# Fitting a helical minibinder to an exonuclease domain

How does a small protein hold on to a surface where oily side chains lie among charged ones? It has to cover the nonpolar groups while leaving each charge either a partner or access to water. That is the problem at a helical site on the 5'-3' exonuclease domain of thermostable DNA polymerase I from Thermus thermophilus. Every structure and outcome here is a computed prediction, and none comes from measurement.

Target sequence: RPEQWVDYRALAGDPSDNIPGVKGIGEKTAQRLIREWGSLENLFQHLDQVKPSLREKLQAGMEALALSRKLSQVHTDLPLEVDFG

Starting minibinder, 94 residues: SEENHKNLVRVMKEIARQLKEKGLREQSRELRRIVRRFEREFKKVRGNKRKEKRVFRRTRRRLRRYLRKHKSKLSRQIIILLRMAIGWIGHVAQ

The two are predicted to dock like this:
């Protein structure tokens, strides 16, 4: 679940935290992708099953995903409850 | 294709940058060596789709070996990014 939130935010982005996300992929699409595939890792293992237009956005956004995942990571020694909010 | 070549170079360079930032200089250097080899090999076969796919497959094999060699020192995040790239190359090279 925590990794799913990181993956979701890496796709959708968060301009307030300077997380760019993937161009052309918004919150609804990011939610659907994570629910359907479970993770970015699994999504990228099955790109042949993704619609061509969405696949091209993901492929073009791989550098942005690498950066956004790093920025979305939260290291905490504090109590933490993480949901989609 | 040319776009796929550019995308792979960009993501691999970003991963190498993150490795260097975390002090994993040897891992970063080895990954950058794979990038340079990929760029050189792709340039030689640019425009030939069948040979381009062979270069992608060869690079995927090098990344798999790299991951196996360095896995114990790599963070979970880096391992995930590498597996994403490896999976994507598998799709591109078909």
């Amino acid at each position: 679940r925590p990794e799913q939130w990181v993956d979701y935010r890496a796709l959708a982005g968060d301009p307030s935290d300077n997380i760019p996300g993937v161009k052309g992929i918004g919150e609804k699409t990011a939610q659907r992708l994570i629910r359907e595939w479970g993770s970015l890792e699994n999504l990228f293992q099955h790109l042949d099953q993704v619609k061509p237009s969405l696949r091209e956005k993901l492929q073009a956004g791989m550098e942005a995903l690498a950066l956004s995942r790093k920025l979305s990571q939260v290291h905490t020694d504090l109590p933490l409850e993480v949901d989609f909010g | 294709s040319e776009e796929n070549h550019k995308n792979l170079v960009r993501v691999m360079k970003e991963i190498a940058r993150q490795l260097k930032e975390k002090g994993l200089r040897e891992q970063s250097r080895e990954l950058r060596r794979i990038v340079r080899r990929f760029e050189r090999e792709f340039k030689k076969v640019r425009g030939n789709k069948r040979k381009e796919k062979r270069v992608f497959r060869r690079t995927r094999r090098r990344l798999r070996r790299y991951l196996r060699k360095h896995k114990s020192k790599l963070s979970r995040q880096i391992i995930i990014l590498l597996r994403m790239a490896i999976g994507w190359i598998g799709h591109v090279a078909q």

Two binder helices meet the site. Helix 1 runs along the target from Q59 to K70. Helix 4 sets M84 and W88 against a nonpolar patch that includes target F44, L47, M62 and L65, with charged target residues on either side. Each round makes substitutions in the incumbent, the best design so far.

## Helix 4 and its neighbors on helix 1

Round 1. What happens when helix 4 takes I80K and H91T?

Result: The predicted loss is large, and the starting design stays. Binder I80 lies against target R69, and H91 against target L47, D48 and R55, but the variant cannot be placed reliably. Lysine may repel R69, and threonine may be too short to replace the ring.

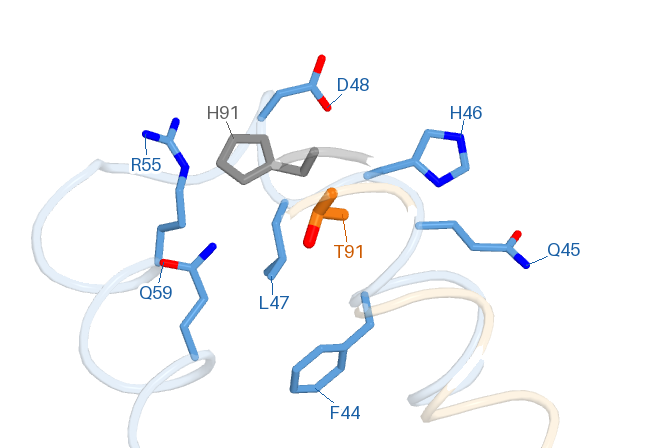
H91T near target L47, D48 and R55, with the old side chain gray, the new one orange and target residues blue. Here and below, any dashes link polar atoms that lie close in one sampled model; the text follows the consensus of the predictions, so the two can differ.

Round 2. How does Q18E on helix 1 fare alongside I80V, W88L and H91F on helix 4?

Result: The predicted effect is probably negative, so the incumbent remains. Binder E18 forms a salt bridge with target K70 but gives up glutamine's hydrogen bond to the A66 backbone. V80 adds target E41 and F91 adds target Q59, while the smaller L88 loses target M62. Binder E21 also loses its bridge to K70, so the new charge pair may merely replace an old one.

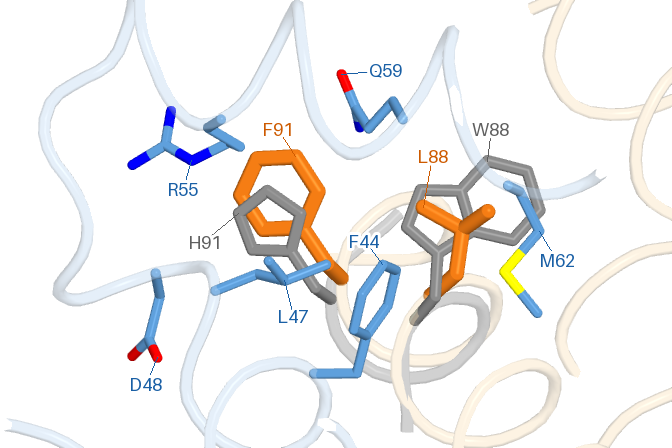
H91F and W88L beside target L47, R55, Q59 and M62.

Round 3. What of N7H on helix 1 with Q77E on helix 4?

Result: The pair is computed to be unfavorable and is dropped. In the incumbent, N7 hydrogen-bonds to the backbone of target Q59, and Q77 rests on target Q73. The variant has no dependable binding geometry, so contacts cannot tell us which substitution matters.

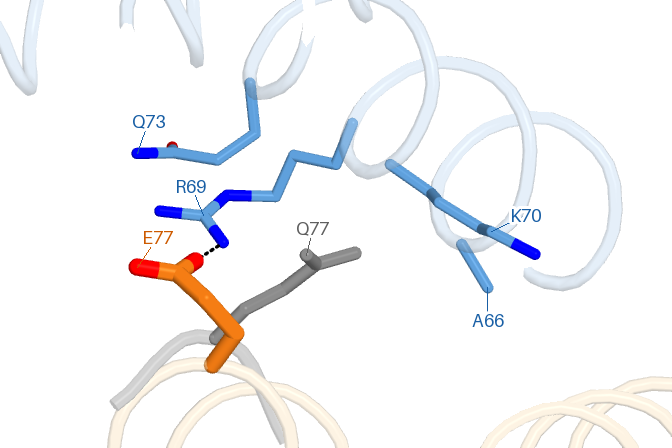
Q77E with target R69, K70 and Q73.

Round 4. Suppose the middle of helix 4 receives R83I and M84F. What follows?

Result: Binding is predicted to weaken sharply, and neither is kept. Binder R83 makes a salt bridge with target E41 and a backbone hydrogen bond with Q45, while M84 nestles among target L40, F44 and L65. The new placement is uncertain. Isoleucine cannot pair with a charge, and a rigid ring may fit less well than flexible methionine.

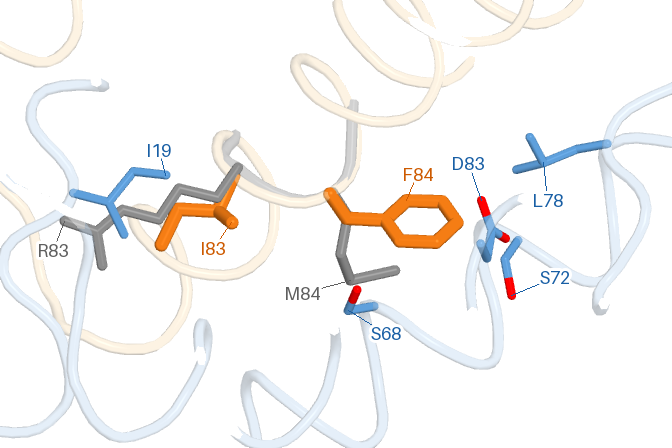
M84F and R83I, with the old binder overlaid on the new pose, near target I19, S68, S72 and L78.

Round 5. What does the charge reversal R83E do together with W88F?

Result: It brings a large predicted loss, leaving the incumbent in place. No clear arrangement emerges, but glutamate would plausibly repel target E41 where arginine attracts it. The effect of shrinking binder W88, which covers target L47, Q59 and M62, cannot be separated out here.

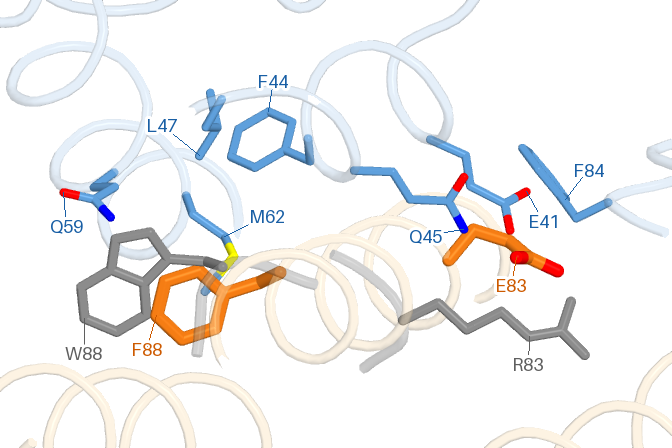
W88F and R83E with target E41, Q45, L47 and M62.

## The face of helix 1 and the polar rim

Round 6. How does the binder respond to V11N on helix 1 and Q27E on helix 2?

Result: The predicted effect is strongly negative, and the pair is discarded. Binder V11 sits against target M62 and E63, whereas Q27 has no lasting contact. The variant finds no settled position, perhaps because asparagine is costly to bury beside a methionine.

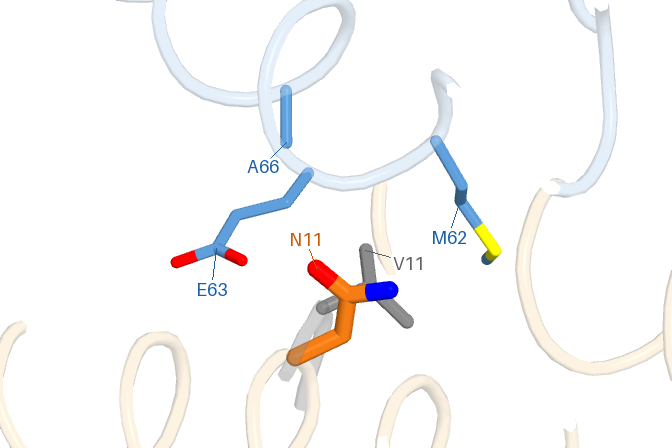
V11N beside target M62, E63 and A66.

Round 7. What if E3Q and V11A on helix 1 accompany R83E and W88F?

Result: This set is computed to be highly unfavorable and is not adopted. Binder E3 has no regular target partner, and the variant's contacts cannot be trusted. The resemblance to round 5 suggests that the helix 1 substitutions cannot make up for the other two.

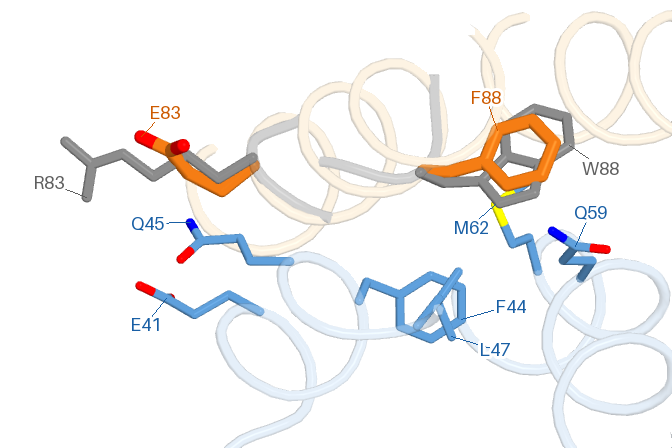
W88F and R83E among target E41, F44, Q59 and M62.

Round 8. What comes of two shorter side chains, N4S on helix 1 and Q77D on helix 4?

Result: Predicted binding is essentially unchanged, so the starting design stays. Binder D77 gains a salt bridge with target R69 and a hydrogen bond to Q73, while S4 loses a glancing contact with target Q59. Polar groups must shed water to pair, which may be why attractive new contacts bring no net benefit.

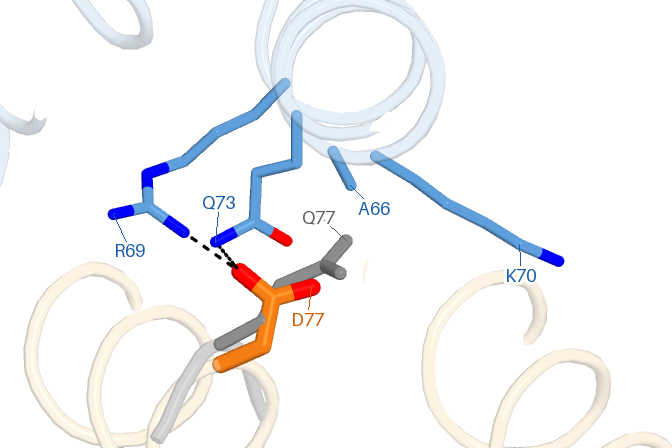
Q77D next to target R69, K70 and Q73.

Round 9. And N4Q with V11N, both on helix 1?

Result: A large predicted loss rules the pair out. Binder N4 only grazes target Q59, and the variant has no reliable placement. V11N has now fared badly with two different partners, which strengthens the inference that a polar amide is unwelcome against target M62.

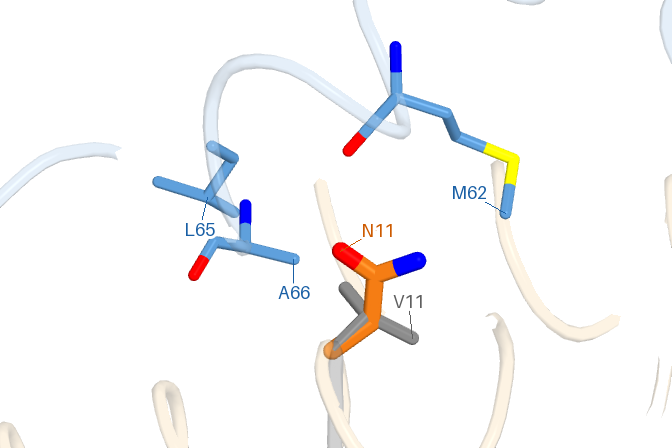
V11N, with the old binder overlaid on the new pose, near target M62, L65 and A66.

Round 10. What happens when two arginines are replaced, through R10N on helix 1 and R83Y on helix 4?

Result: The pair is predicted to weaken binding greatly and is set aside. Binder R10 lies against target E63 and R83 pairs with target E41, so both substitutions remove positive charge beside an acid. That is a plausible cause, though the new geometry is too uncertain to confirm it.

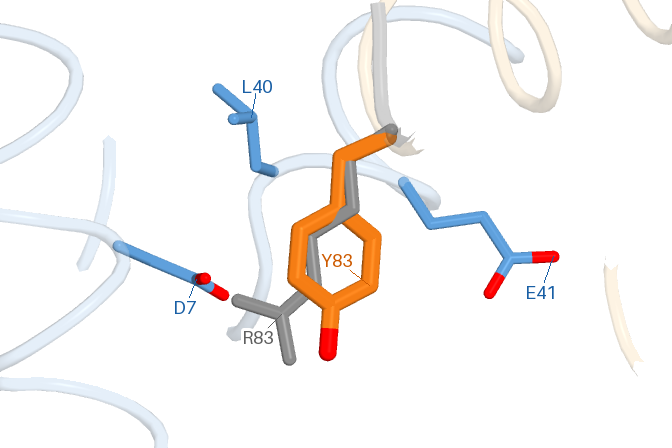
R83Y, with the old binder overlaid on the new pose, near target D7, L40 and E41.

## Around target M62 and L47

Round 11. How do V11A on helix 1 and Q77D, I80V and H91F on helix 4 work together?

Result: They give a predicted gain, and all four enter the new incumbent. The smaller A11 and V80 still reach target M62 and R69 respectively, D77 hydrogen-bonds to target Q73, and F91 extends its contacts to target Q59. Binder N7 now also lies against target Q59 and A60, and E14 against L67. Alanine may let helix 1 settle closer, but no single substitution can claim the credit.

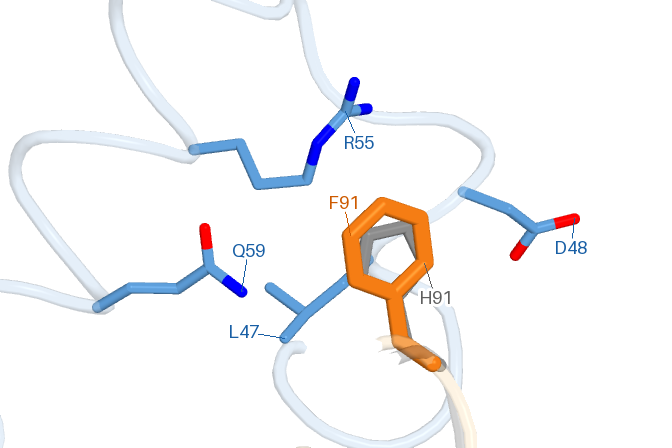
H91F with target L47, D48, R55 and Q59.

Round 12. What about two aromatic exchanges, F42Y on helix 2 and W88F on helix 4?

Result: The pair is computed to be favorable and is carried forward. In the round 11 design, W88 touches target F44, L47 and Q59, whereas F88 touches Q59 and M62. Binder position 42 makes no steady contact either way, and some contacts elsewhere disappear, so the gain has no obvious structural explanation. Since F88 is acceptable here, suspicion for rounds 5 and 7 shifts toward R83E.

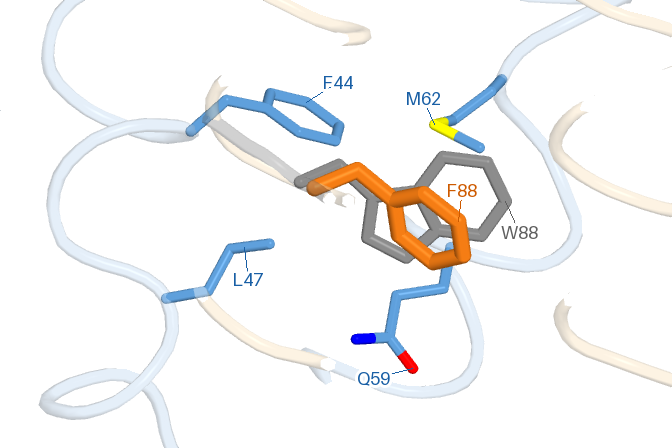
W88F against target F44, L47, Q59 and M62.

Round 13. What if an aspartate appears on helix 1 and one leaves helix 4, through A11D and D77Q?

Result: The predicted loss is large, and the round 12 design stands. The variant cannot be positioned with confidence. A11D would put a charge where alanine meets target M62, and D77Q removes the charge that pairs with target R69 in the incumbent. Either could contribute.

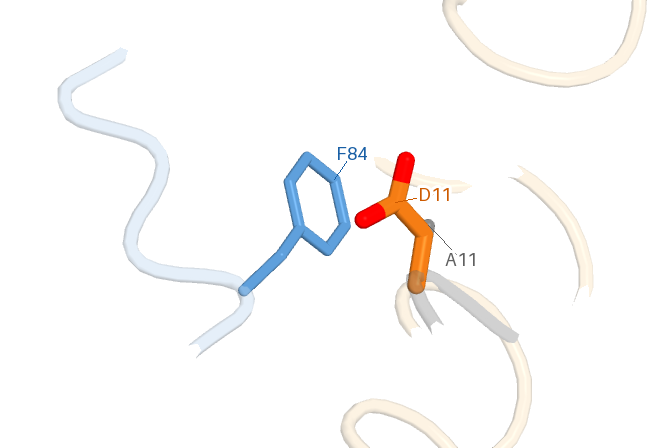
A11D, with the old binder overlaid on the new pose, near target F84.

## Along helix 4, between target E3 and D48

Round 14. What do histidines do at both ends of the helix 4 contact strip, with R76H and the reversion F91H?

Result: They are predicted to strengthen binding greatly, and both join the incumbent. Binder H76 replaces a salt bridge to target E3 with a hydrogen bond and close contact. H91 gives up target Q59 but keeps L47, D48 and R55, and adds a hydrogen bond to D48. A ring that can also donate a hydrogen bond may suit both acidic spots, though their shares are unknown.

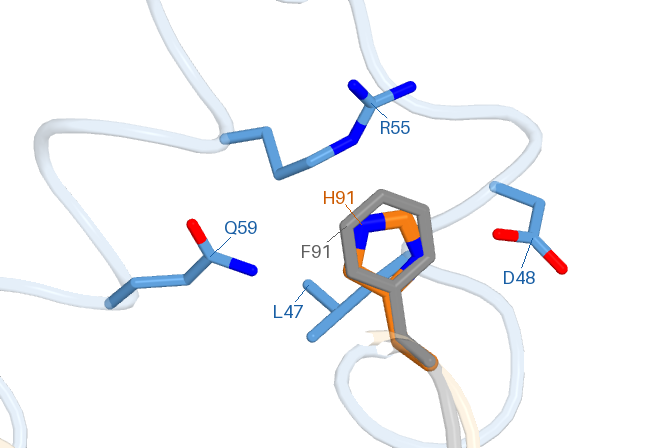
F91H beside target L47, D48, R55 and Q59.

Round 15. How does N4H on helix 1 combine with H91K?

Result: The predicted effect is negative, so neither is retained. Binder H4 gains hydrogen bonds to target E56 and Q59, but N7 loses its bond to the Q59 backbone. K91 loses the hydrogen bond to target D48 and brings positive charge close to target R55. These costs seem to outweigh the additions.

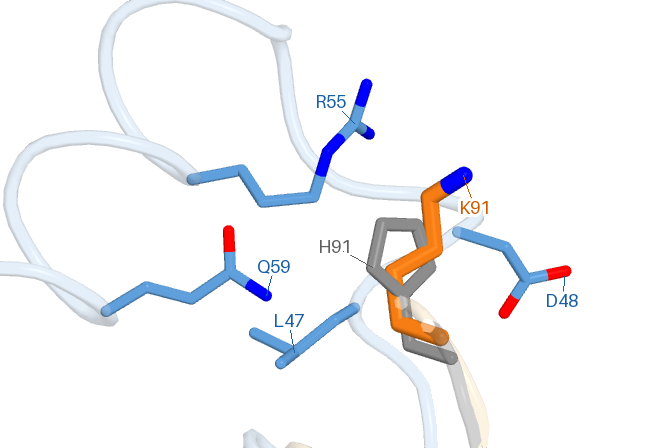
H91K with target L47, D48 and R55.

Round 16. What does extra bulk do, with A11L on helix 1 and V80I on helix 4?

Result: The computed effect is about neutral, and the incumbent holds. Binder L11 still meets target M62 and I80 still meets target R69, while contacts elsewhere are both gained and lost. Both positions appear to tolerate nonpolar side chains of different sizes.

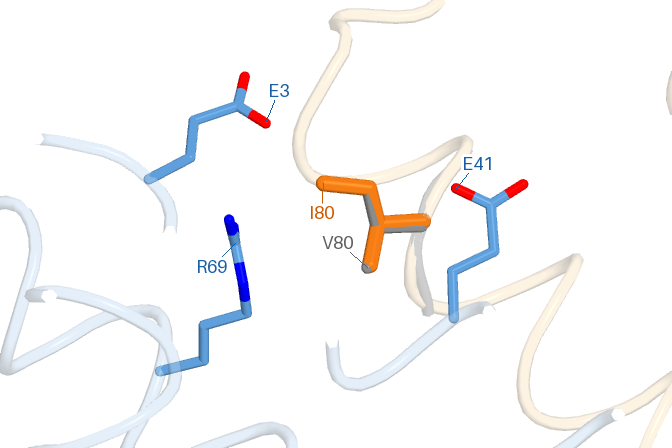
V80I near target E3, E41 and R69.

Round 17. What follows from D77Q and R83E, both on helix 4?

Result: The pair is computed to be strongly unfavorable and is rejected. Binder Q77 rests on target K70 and Q73, without aspartate's salt bridge to R69 or hydrogen bond to Q73. E83 only brushes target E41 and Q45. Losing two charge pairs at once is the likely cause.

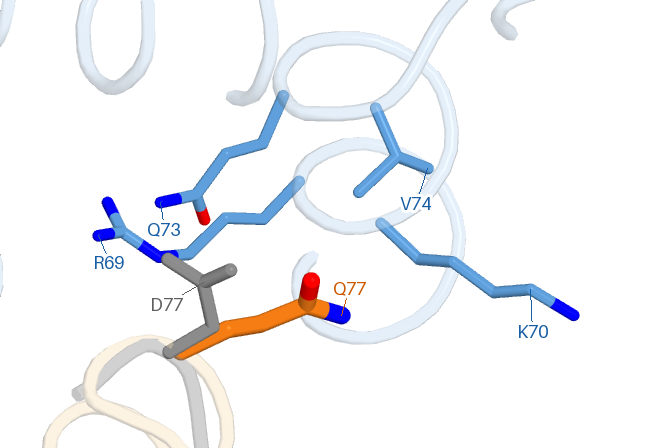
D77Q among target R69, K70, Q73 and V74.

Round 18. How does helix 4 take the aromatic substitutions D77Y and M84W?

Result: Predicted binding weakens greatly, and the incumbent is unchanged. No trustworthy arrangement is found. Tyrosine cannot keep the salt bridge to target R69, and tryptophan may be too bulky for methionine's place among target F44, M62 and L65.

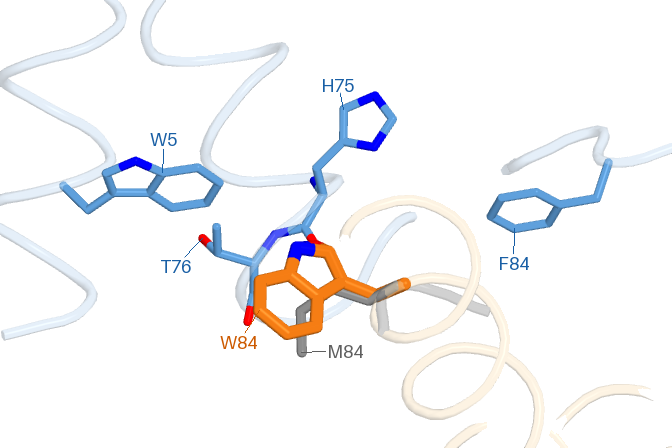
M84W, with the old binder overlaid on the new pose, near target W5, H75, T76 and F84.

## What this surface asks of a binder

The best design overall comes from round 14. It carries V11A, F42Y, R76H, Q77D, I80V and W88F, with a confidently modelled interface and a large predicted gain over the start.

Final sequence: SEENHKNLVRAMKEIARQLKEKGLREQSRELRRIVRRFEREYKKVRGNKRKEKRVFRRTRRRLRRYLRKHKSKLSHDIIVLLRMAIGFIGHVAQ

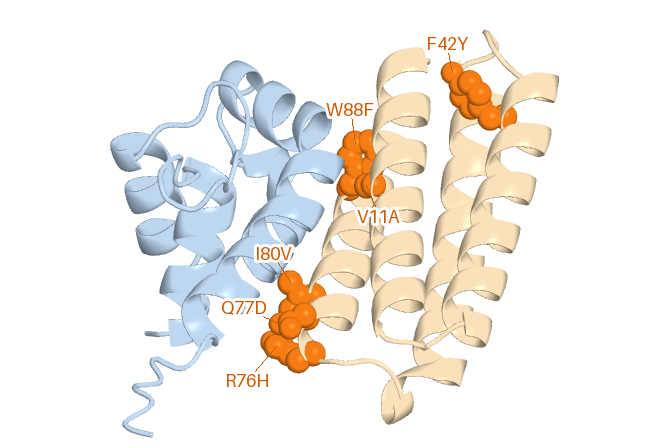
The final complex, with the target pale blue, the binder pale orange and side chains that differ from the start as orange spheres.

Every round combines substitutions, so preferences at single positions remain inferences. In the center, the predictions favor nonpolar binder residues: M84 against target F44, M62 and L65, F88 against Q59 and M62, and alanine or another aliphatic side chain at 11. Valine or isoleucine serves at binder position 80.

Around that center, they favor matched polar partners: binder R83 for target E41, D77 for target R69 and Q73, and histidines at 76 and 91 for target E3 and D48. On helix 1, the best design keeps N7 and Q18 bonded to the target backbone and E21 paired with target K70.

The predictions disfavor designs that replace binder R83, put asparagine or aspartate at 11, bring an aromatic ring to 84, or set lysine at 80 or 91 beside the target's arginines.